The binder, an antibody Fv, covered a surface of the Phyllobacteriaceae head-tail adaptor protein where strands bearing aromatic and polar side chains met loops rich in arginine. All structures and binding outcomes described here were computed, not measured. Residues are numbered sequentially along each chain, not by an antibody scheme.

Target: MAREPVDPGRLRTQFALQQLSAAPDAHGGFTEVWTHVAFVWGVVEATGPSEPVRAGDAEPVIARTIVLRADPRVQPAMRLIAGTERFIVGTVHDPDMTGRFLECRVETEVPA

Starting binder: VH: QITLKESGPTLVKPTQTLTLTCTFSGFSLSTDAMGVSWIRQPPGKALEWLASIYFNDNKFYNPSLKSRLTVTKDTSKNQVVLTMTNMDPVDTATYYCARLYGPDMDYWGQGTLVTVSS VL: DIQMTQSPSSLSTSVGDRVTITCRASQDIFFHLAWYQQKPGKAPKLLIYDADDLASGVASRFSGSGSGTDFTFTISSLQPEDVATYFCQQDFGDSYTFGQGTKLEIK

Predicted structure:
């Protein structure tokens, strides 16, 4: 099925883009902290149902698609934050080969 | 109909603090993607962005002026306030507020001229 | 800080002519560029966002193109009401910066 063209007018959700950085701890080692990189604009698109099922696990991991304005700072393993929603970036690609947009496959980060 | 209007003093002495209020109608800062931006334009010169504030209270400042600027909002009053400290004659300009829809400044106020002189 | 340089600084041409204004960014800003029209004594008006997307209510004779560092704004057939100063503006960095403007007049 042909992909719908990206409508730039729909890119109206503000995401905080974060990356993991190593910060020194008090014992000569490091701990990981999320550091702010930029704010980027995009939209969370509805994807088909995605419910990874684990035996005995009641917390589903939801895969989503986020379309963003093109921004080279967006990379896999980064985090996108919108309100209370936290998303870990899996893959990043150009959805229509125009260089104008990034399509990110993301998973919700469930805090405990 | 979306409108924005700048208000505040038109004459300020050097070293004083300028406080400008943007009062707007036709949109609300309770709405996702909405924000207000402040921009100035010295007579006959280029536009210079000062600060922005979004519906979620995210704030952005021109890094060359950041130490002098504070932007705040009152969503219930449809107002955004800019404060700029330590004014100097080079800060003489027309000051605009504009609506942000996402990153875009799509509606602007008429502007207010602020003159800084002794 | 990302600097935006426009060319030409002024332009005089005839009604019906094609007008081209260019804008160059000091670094790659991808497609994060807007074009504004400012008539004398008035606030700027957004014409084009994201390099080539027409803002709501803007006449189709206006267009934009380009990416990276080099951008072009075009009026396909100049109308009398198009007399204004035109500005480009980047929104890639953590700040907005504007070009110095191009003053457009009719011969």
């Amino acid at each position: 099925m042909a992909r719908e063209p990206v409508d730039p007018g729909r890119l109206r959700t503000q995401f905080a883009l974060q990356q993991l950085s190593a910060a020194p701890d008090a014992h000569g080692g490091f701990t990981e902290v999320w550091t702010h990189v930029a704010f980027v604009w995009g939209v969370v698109e509805a994807t088909g149902p995605s419910e990874p099922v684990r035996a005995g696990d009641a917390e589903p991991v939801i895969a989503r698609t986020i379309v963003l304005r093109a921004d080279p700072r967006v990379q896999p393993a980064m985090r996108l934050i919108a309100g209370t929603e936290r998303f870990i970036v899996g893959t990043v690609h150009d959805p229509d080969m125009t260089g104008r947009f990034l399509e990110c496959r993301v998973e919700t980060e469930v805090p405990a | 109909q979306i409108t924005l209007k700048e208000s505040g003093p038109t004459l300020v002495k050097p070293t004083q603090t300028l406080t400008l209020t943007c009062t707007f109608s036709g949109f609300s800062l309770s709405t996702d993607a909405m924000g207000v931006s402040w921009i100035r334009q010295p007579p006959g010169k280029a536009l210079e962005w000062l600060a922005s504030i979004y519906f979620n209270d995210n704030k952005f400042y021109n890094p060359s002026l950041k130490s002098r600027l504070t932007v705040t909002k009152d969503t219930s009053k449809n107002q955004v306030v800019l404060t700029m400290t330590n004014m100097d004659p080079v800060d003489t300009a027309t000051y605009y507020c504009a609506r942000l829809y996402g990153p875009d400044m799509d509606y602007w106020g008429q502007g207010t001229l602020v003159t800084v002189s002794s | 800080d990302i600097q935006m340089t426009q060319s030409p600084s002024s332009l005089s041409t005839s009604v019906g002519d094609r007008v081209t204004i260019t804008c160059r960014a000091s670094q790659d800003i991808f497609f994060h560029l807007a074009w504004y029209q400012q008539k004398p004594g008035k606030a700027p008006k957004l014409l084009i966002y994201d390099a080539d997307d027409l803002a709501s209510g803007v006449a189709s004779r206006f267009s934009g193109s380009g990416s990276g560092t080099d951008f072009t704004f075009t009026i396909s057939s100049l109308q009398p009401e198009d007399v204004a100063t035109y500005f480009c503006q980047q929104d890639f960095g953590d700040s907005y910066t504007f070009g110095q403007g191009t003053k457009l007049e009719i011969k």

Round 1 introduced heavy-chain Gly102→Met in CDR-H3, where the glycine grazed target Arg12 and Trp41. Due to this mutation, the predicted interaction was severely undermined. No reliable pose emerged, but the starting interface may have lacked room for a long side chain.

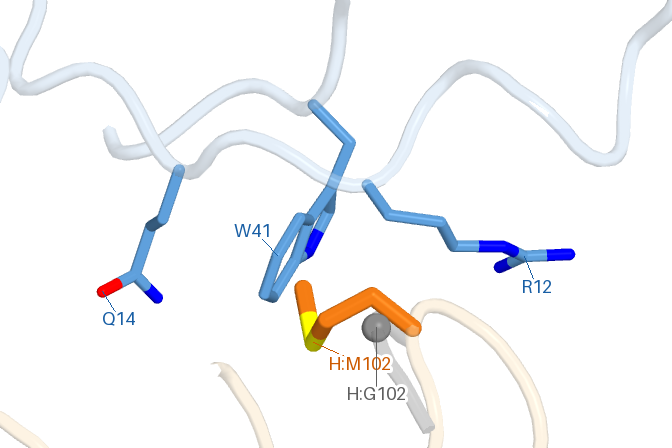
Heavy-chain Gly102→Met, laid onto the earlier pose, with the old residue gray, the new one orange and target Arg12, Gln14 and Trp41 blue. Dashes in these pictures mark polar contacts in a single prediction; a bond that most other predictions lack is treated as absent in the text.

In round 2, heavy-chain Tyr54→Trp enlarged a CDR-H2 ring that rested against target Trp41. Per the calculation, it appeared to compromise binding. The complex could not be modelled with confidence; the indole perhaps fitted less well beside the target's tryptophan.

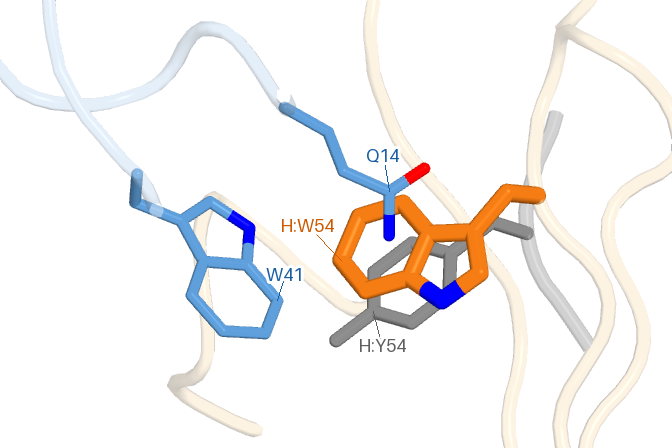
Heavy-chain Tyr54→Trp with target Gln14 and Trp41.

Round 3, heavy-chain Ala33→Gly, removed a CDR-H1 methyl group that lay against target Arg12. The mutant was expected to bind about as well as the current lead and was not retained. Glycine only brushed target Arg12 and Trp41, suggesting that the methyl contributed little overall.

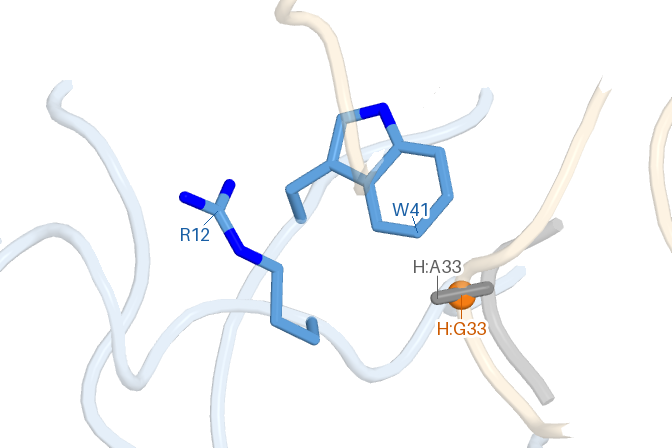
Heavy-chain Ala33→Gly with target Arg12 and Trp41.

Round 4 combined heavy-chain Tyr54→Trp + Gly102→Met, at two positions bordering target Trp41. The variant behaved in the model as a compromised binder. Without a dependable pose, it was unclear why the penalty was milder than for methionine alone.

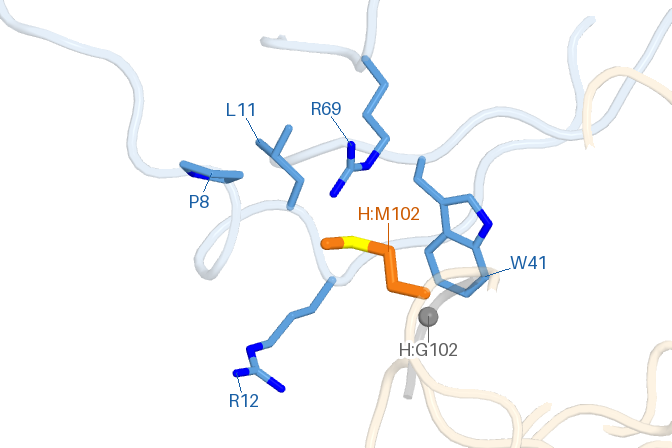
Heavy-chain Gly102→Met with target Pro8, Leu11, Arg12, Trp41 and Arg69.

Round 5 tested heavy-chain Tyr101→Asp, replacing a CDR-H3 residue that leaned on target Arg12 and hydrogen-bonded to it through the backbone. Due to the mutation, the modelled interaction was undermined. The pose was uncertain, but a complementary charge apparently could not replace an aromatic surface against this arginine.

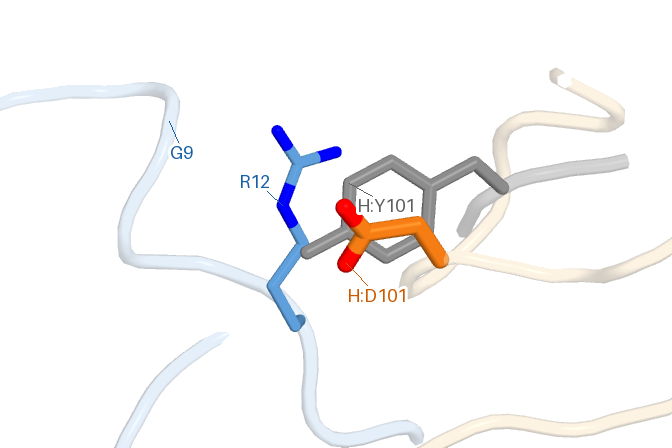
Heavy-chain Tyr101→Asp with target Gly9 and Arg12.

Round 6 paired heavy-chain Ala33→Gly + light-chain Phe30→Asn; the alanine contacted target Arg12, and the CDR-L1 phenylalanine target Pro72. Per the calculation, the pair appeared to boost binding, and this variant became the current lead. Glycine lightly touched target Arg12 and Trp41, and asparagine target Ala70 and Gly99. Because glycine alone had been neutral, the asparagine probably mattered, by itself or in combination, although these sparse contacts did not explain the gain.

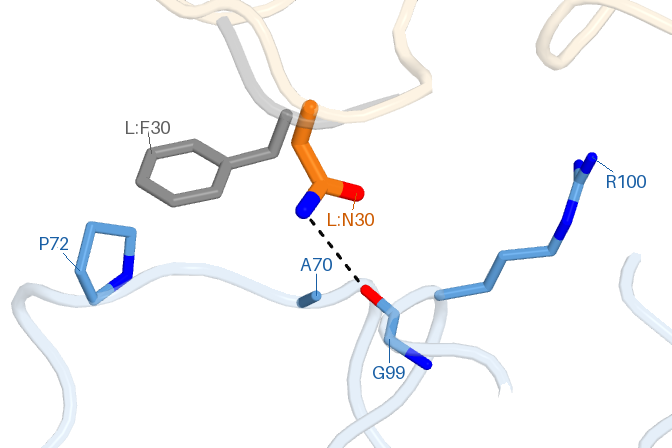
Light-chain Phe30→Asn with target Ala70, Pro72, Gly99 and Arg100.

Round 7 introduced heavy-chain Gly102→Ile + light-chain Phe31→Asp. The glycine skirted target Arg12 and Trp41, while the CDR-L1 ring covered target Gly99 and Arg100. The mutant was expected to bind far less avidly than the current lead. No trustworthy pose was obtained, and added bulk, lost aromatic packing or both could have been responsible.

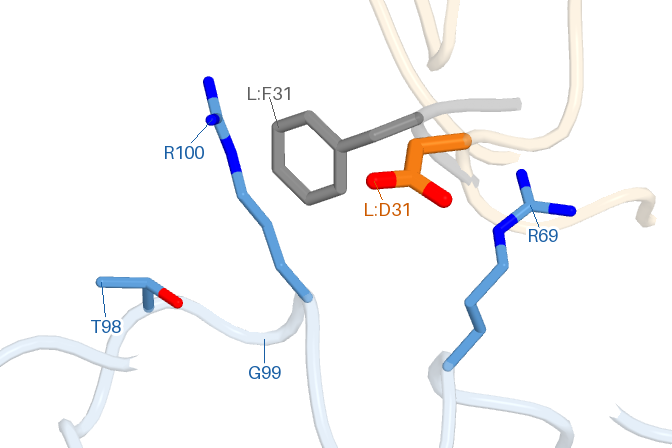
Light-chain Phe31→Asp with target Arg69, Thr98, Gly99 and Arg100.

Round 8 examined heavy-chain Gly102→Ile alone, beside target Arg12 and Trp41. The variant behaved computationally as a compromised binder. Isoleucine packed against target Trp41 and Arg69, and that tryptophan gained contact with heavy-chain Phe55 but lost heavy-chain Pro103. The branched side chain may have displaced more favorable proline packing.

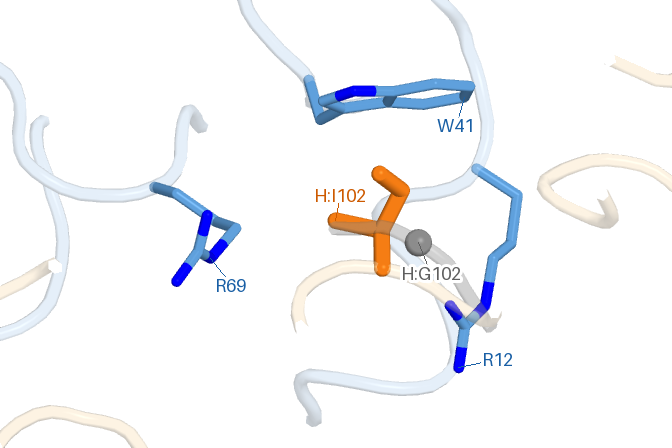
Heavy-chain Gly102→Ile, with the old binder laid onto the new pose, beside target Arg12, Trp41 and Arg69.

In round 9, heavy-chain Tyr54→Arg exchanged the ring against target Trp41 for a flexible cation. Due to this change, the predicted interaction was undermined. Arginine still met Trp41, and backbone hydrogen bonds formed from heavy-chain Gly33 and Tyr101 to target Arg12 and from light-chain Phe92 to target Arg73. These gains did not explain the decline, though positive charge may have been unwelcome on an arginine-rich surface.

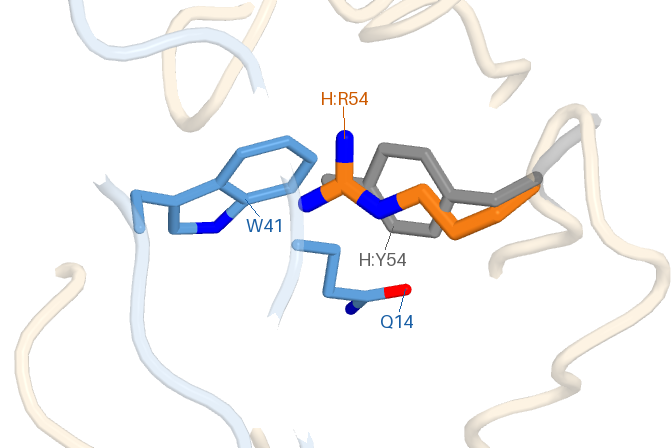
Heavy-chain Tyr54→Arg with target Gln14 and Trp41.

Round 10, light-chain Asp91→Gln, altered a CDR-L3 residue salt-bridged to target Arg69. Per the model, it appeared to compromise binding. The new contacts could not be established, but a neutral amide presumably could not replace the charge pairing.

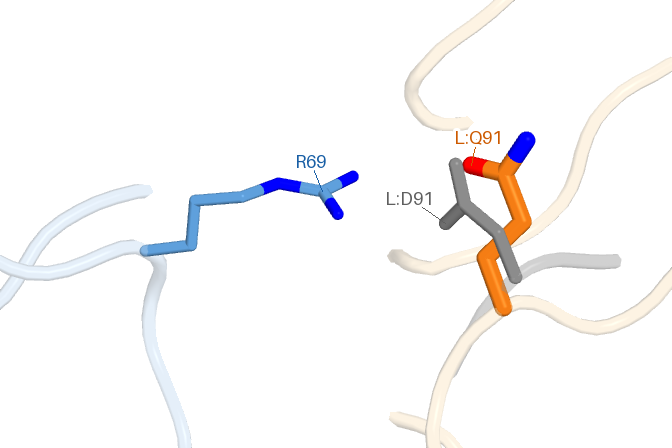
Light-chain Asp91→Gln with target Arg69.

Round 11 combined heavy-chain Gly33→Trp + light-chain Asp91→Trp, replacing the glycine near target Arg12 and Trp41 and the acidic partner of target Arg69. The mutant was predicted to bind much less avidly than the current lead. It yielded no reliable pose; crowding and loss of the salt bridge were plausible but inseparable causes.

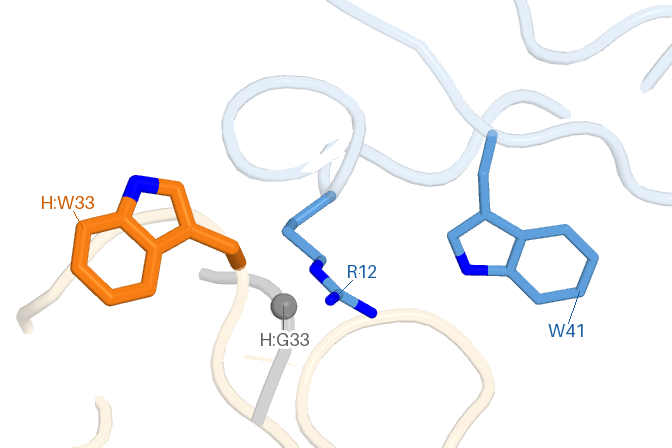
Heavy-chain Gly33→Trp with target Arg12 and Trp41.

In round 12, heavy-chain Phe55→Tyr added a hydroxyl to a CDR-H2 ring that had no persistent target contact. The variant behaved in the model as an improved binder and became the current lead. Tyrosine hydrogen-bonded to the backbone of target Arg12 and Gln14 and settled against Trp41, suggesting that the hydroxyl anchored the ring. Elsewhere, heavy-chain Gly33 formed a backbone-to-backbone hydrogen bond with target Arg12, heavy-chain Phe60 reached target Gln14, and the light-chain Phe92 backbone bonded to target Arg73.

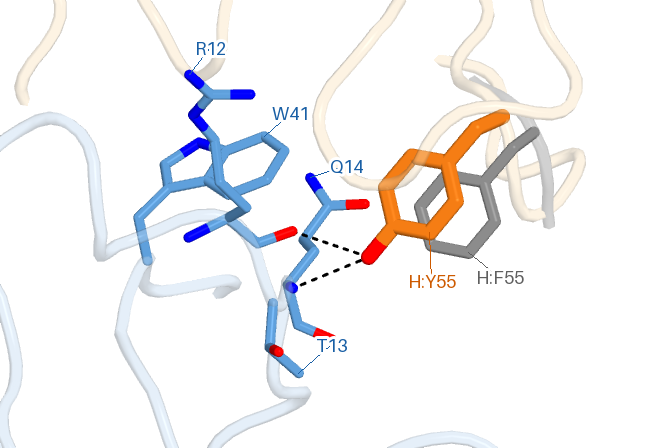
Heavy-chain Phe55→Tyr with target Arg12, Thr13, Gln14 and Trp41.

Round 13, heavy-chain Phe60→Ala, removed a CDR-H2 ring lying against target Gln14 and Phe39. Due to this mutation, the predicted interaction was reinforced, and the variant became the current lead. Alanine made no lasting contact, but heavy-chain Tyr54 and Tyr55 now pressed against target Gln14, and light-chain Phe31 shifted from target Gly99 to Ala70. Removing bulk may have let the neighboring tyrosines seat more closely.

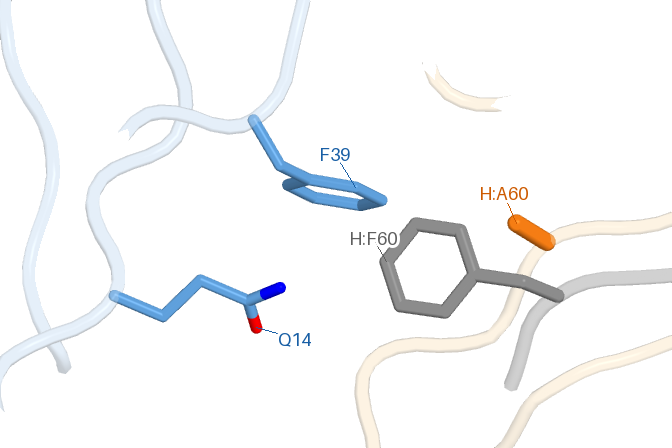
Heavy-chain Phe60→Ala with target Gln14 and Phe39.

Round 14 returned to heavy-chain Gly102→Met, with the glycine now only skimming target Trp41. Per the calculation, the mutation appeared to be neutral, and it was not retained. Methionine lay against target Arg12 while heavy-chain Pro103 lost target Trp41, possibly an even trade. The contrast with round 1 suggested that tolerance here depended on the surrounding residues.

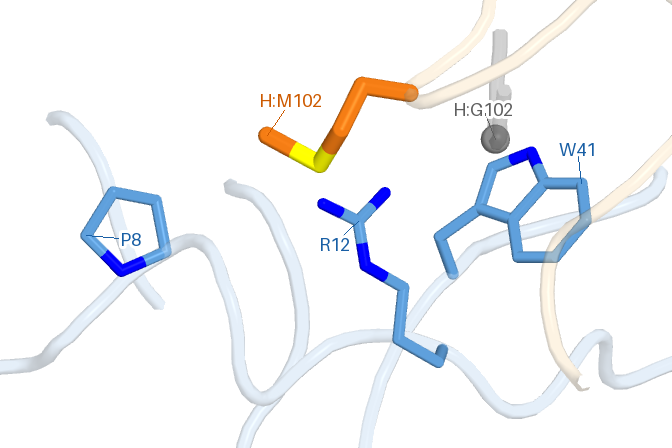
Heavy-chain Gly102→Met with target Pro8, Arg12 and Trp41.

Round 15 introduced heavy-chain Tyr54→Arg + light-chain Phe92→Val. The tyrosine contacted target Gln14 and Trp41; the CDR-L3 phenylalanine covered target Pro72 and Arg73, its backbone bonding to the latter. The mutant was expected to bind far less avidly than the current lead. Arginine kept only Trp41, and valine merely grazed target Asp71 and Arg73. Light-chain Asp94 lost target His36 and Ala38, and light-chain Phe31 moved back from target Ala70 to Gly99. Losing both rings probably loosened the fit, although neither mutation's share was isolated.

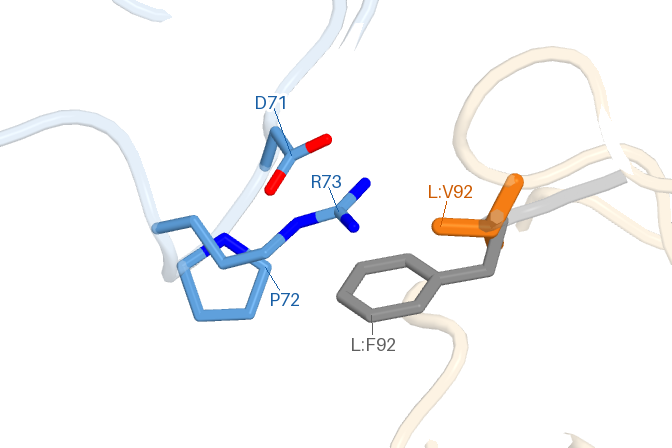
Light-chain Phe92→Val with target Asp71, Pro72 and Arg73.

Round 16 paired heavy-chain Tyr55→Trp + light-chain Phe92→Leu, changing the tyrosine bonded to the target backbone and the ring over target Pro72 and Arg73. The variant behaved computationally as a severely compromised binder. Tryptophan still contacted target Gln14 and Trp41 but lacked the hydrogen bonds, and leucine retained only packing against Arg73. Heavy-chain Gly33 lost its bond to target Arg12, and light-chain Phe31 again traded target Ala70 for Gly99. Either mutation could have contributed, as hydrophobic contact alone seemed insufficient.

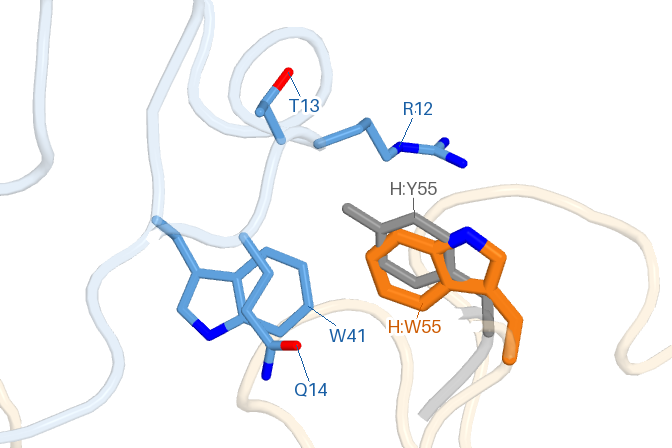
Heavy-chain Tyr55→Trp with target Arg12, Thr13, Gln14 and Trp41.

The best design overall came from round 13 and carried heavy-chain Ala33→Gly + Phe55→Tyr + Phe60→Ala with light-chain Phe30→Asn. It was predicted to bind far better than the starting design, and its interface was modelled with confidence.

Final binder: VH: QITLKESGPTLVKPTQTLTLTCTFSGFSLSTDGMGVSWIRQPPGKALEWLASIYYNDNKAYNPSLKSRLTVTKDTSKNQVVLTMTNMDPVDTATYYCARLYGPDMDYWGQGTLVTVSS VL: DIQMTQSPSSLSTSVGDRVTITCRASQDINFHLAWYQQKPGKAPKLLIYDADDLASGVASRFSGSGSGTDFTFTISSLQPEDVATYFCQQDFGDSYTFGQGTKLEIK

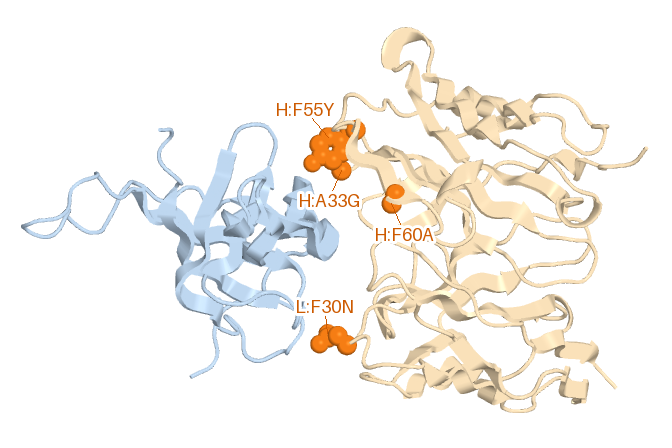
The final complex, with the target pale blue, the binder pale orange and side chains that differ from the start as orange spheres.

On the heavy chain, the predictions favored Tyr54 and Tyr55 against target Gln14 and Trp41, with the Tyr55 hydroxyl reaching the target backbone, and Tyr101 against target Arg12. Heavy-chain Asn56 and Asn58 bonded to target Gln14, and heavy-chain Pro103 met target Trp41 and Arg69, although these three were never varied. Small residues suited heavy-chain positions 33, 60 and 102.

On the light chain, the favored design offered Asp50 and Asp91 to target Arg69, supported by His32, and Asp52 to target Arg100. Light-chain Phe31 and Phe92 laid aromatic rings over the target loops, with polar Asn30 beside target Pro72 and Asp94 at target His36 and Phe39. The predictions argued against neutralizing light-chain Asp91, placing Trp or Arg at heavy-chain 54, or placing Asp at heavy-chain 101, and bulk at heavy-chain 102 was neutral at best. Replacing light-chain Phe31 or Phe92 was also disfavored, though only paired mutations tested this.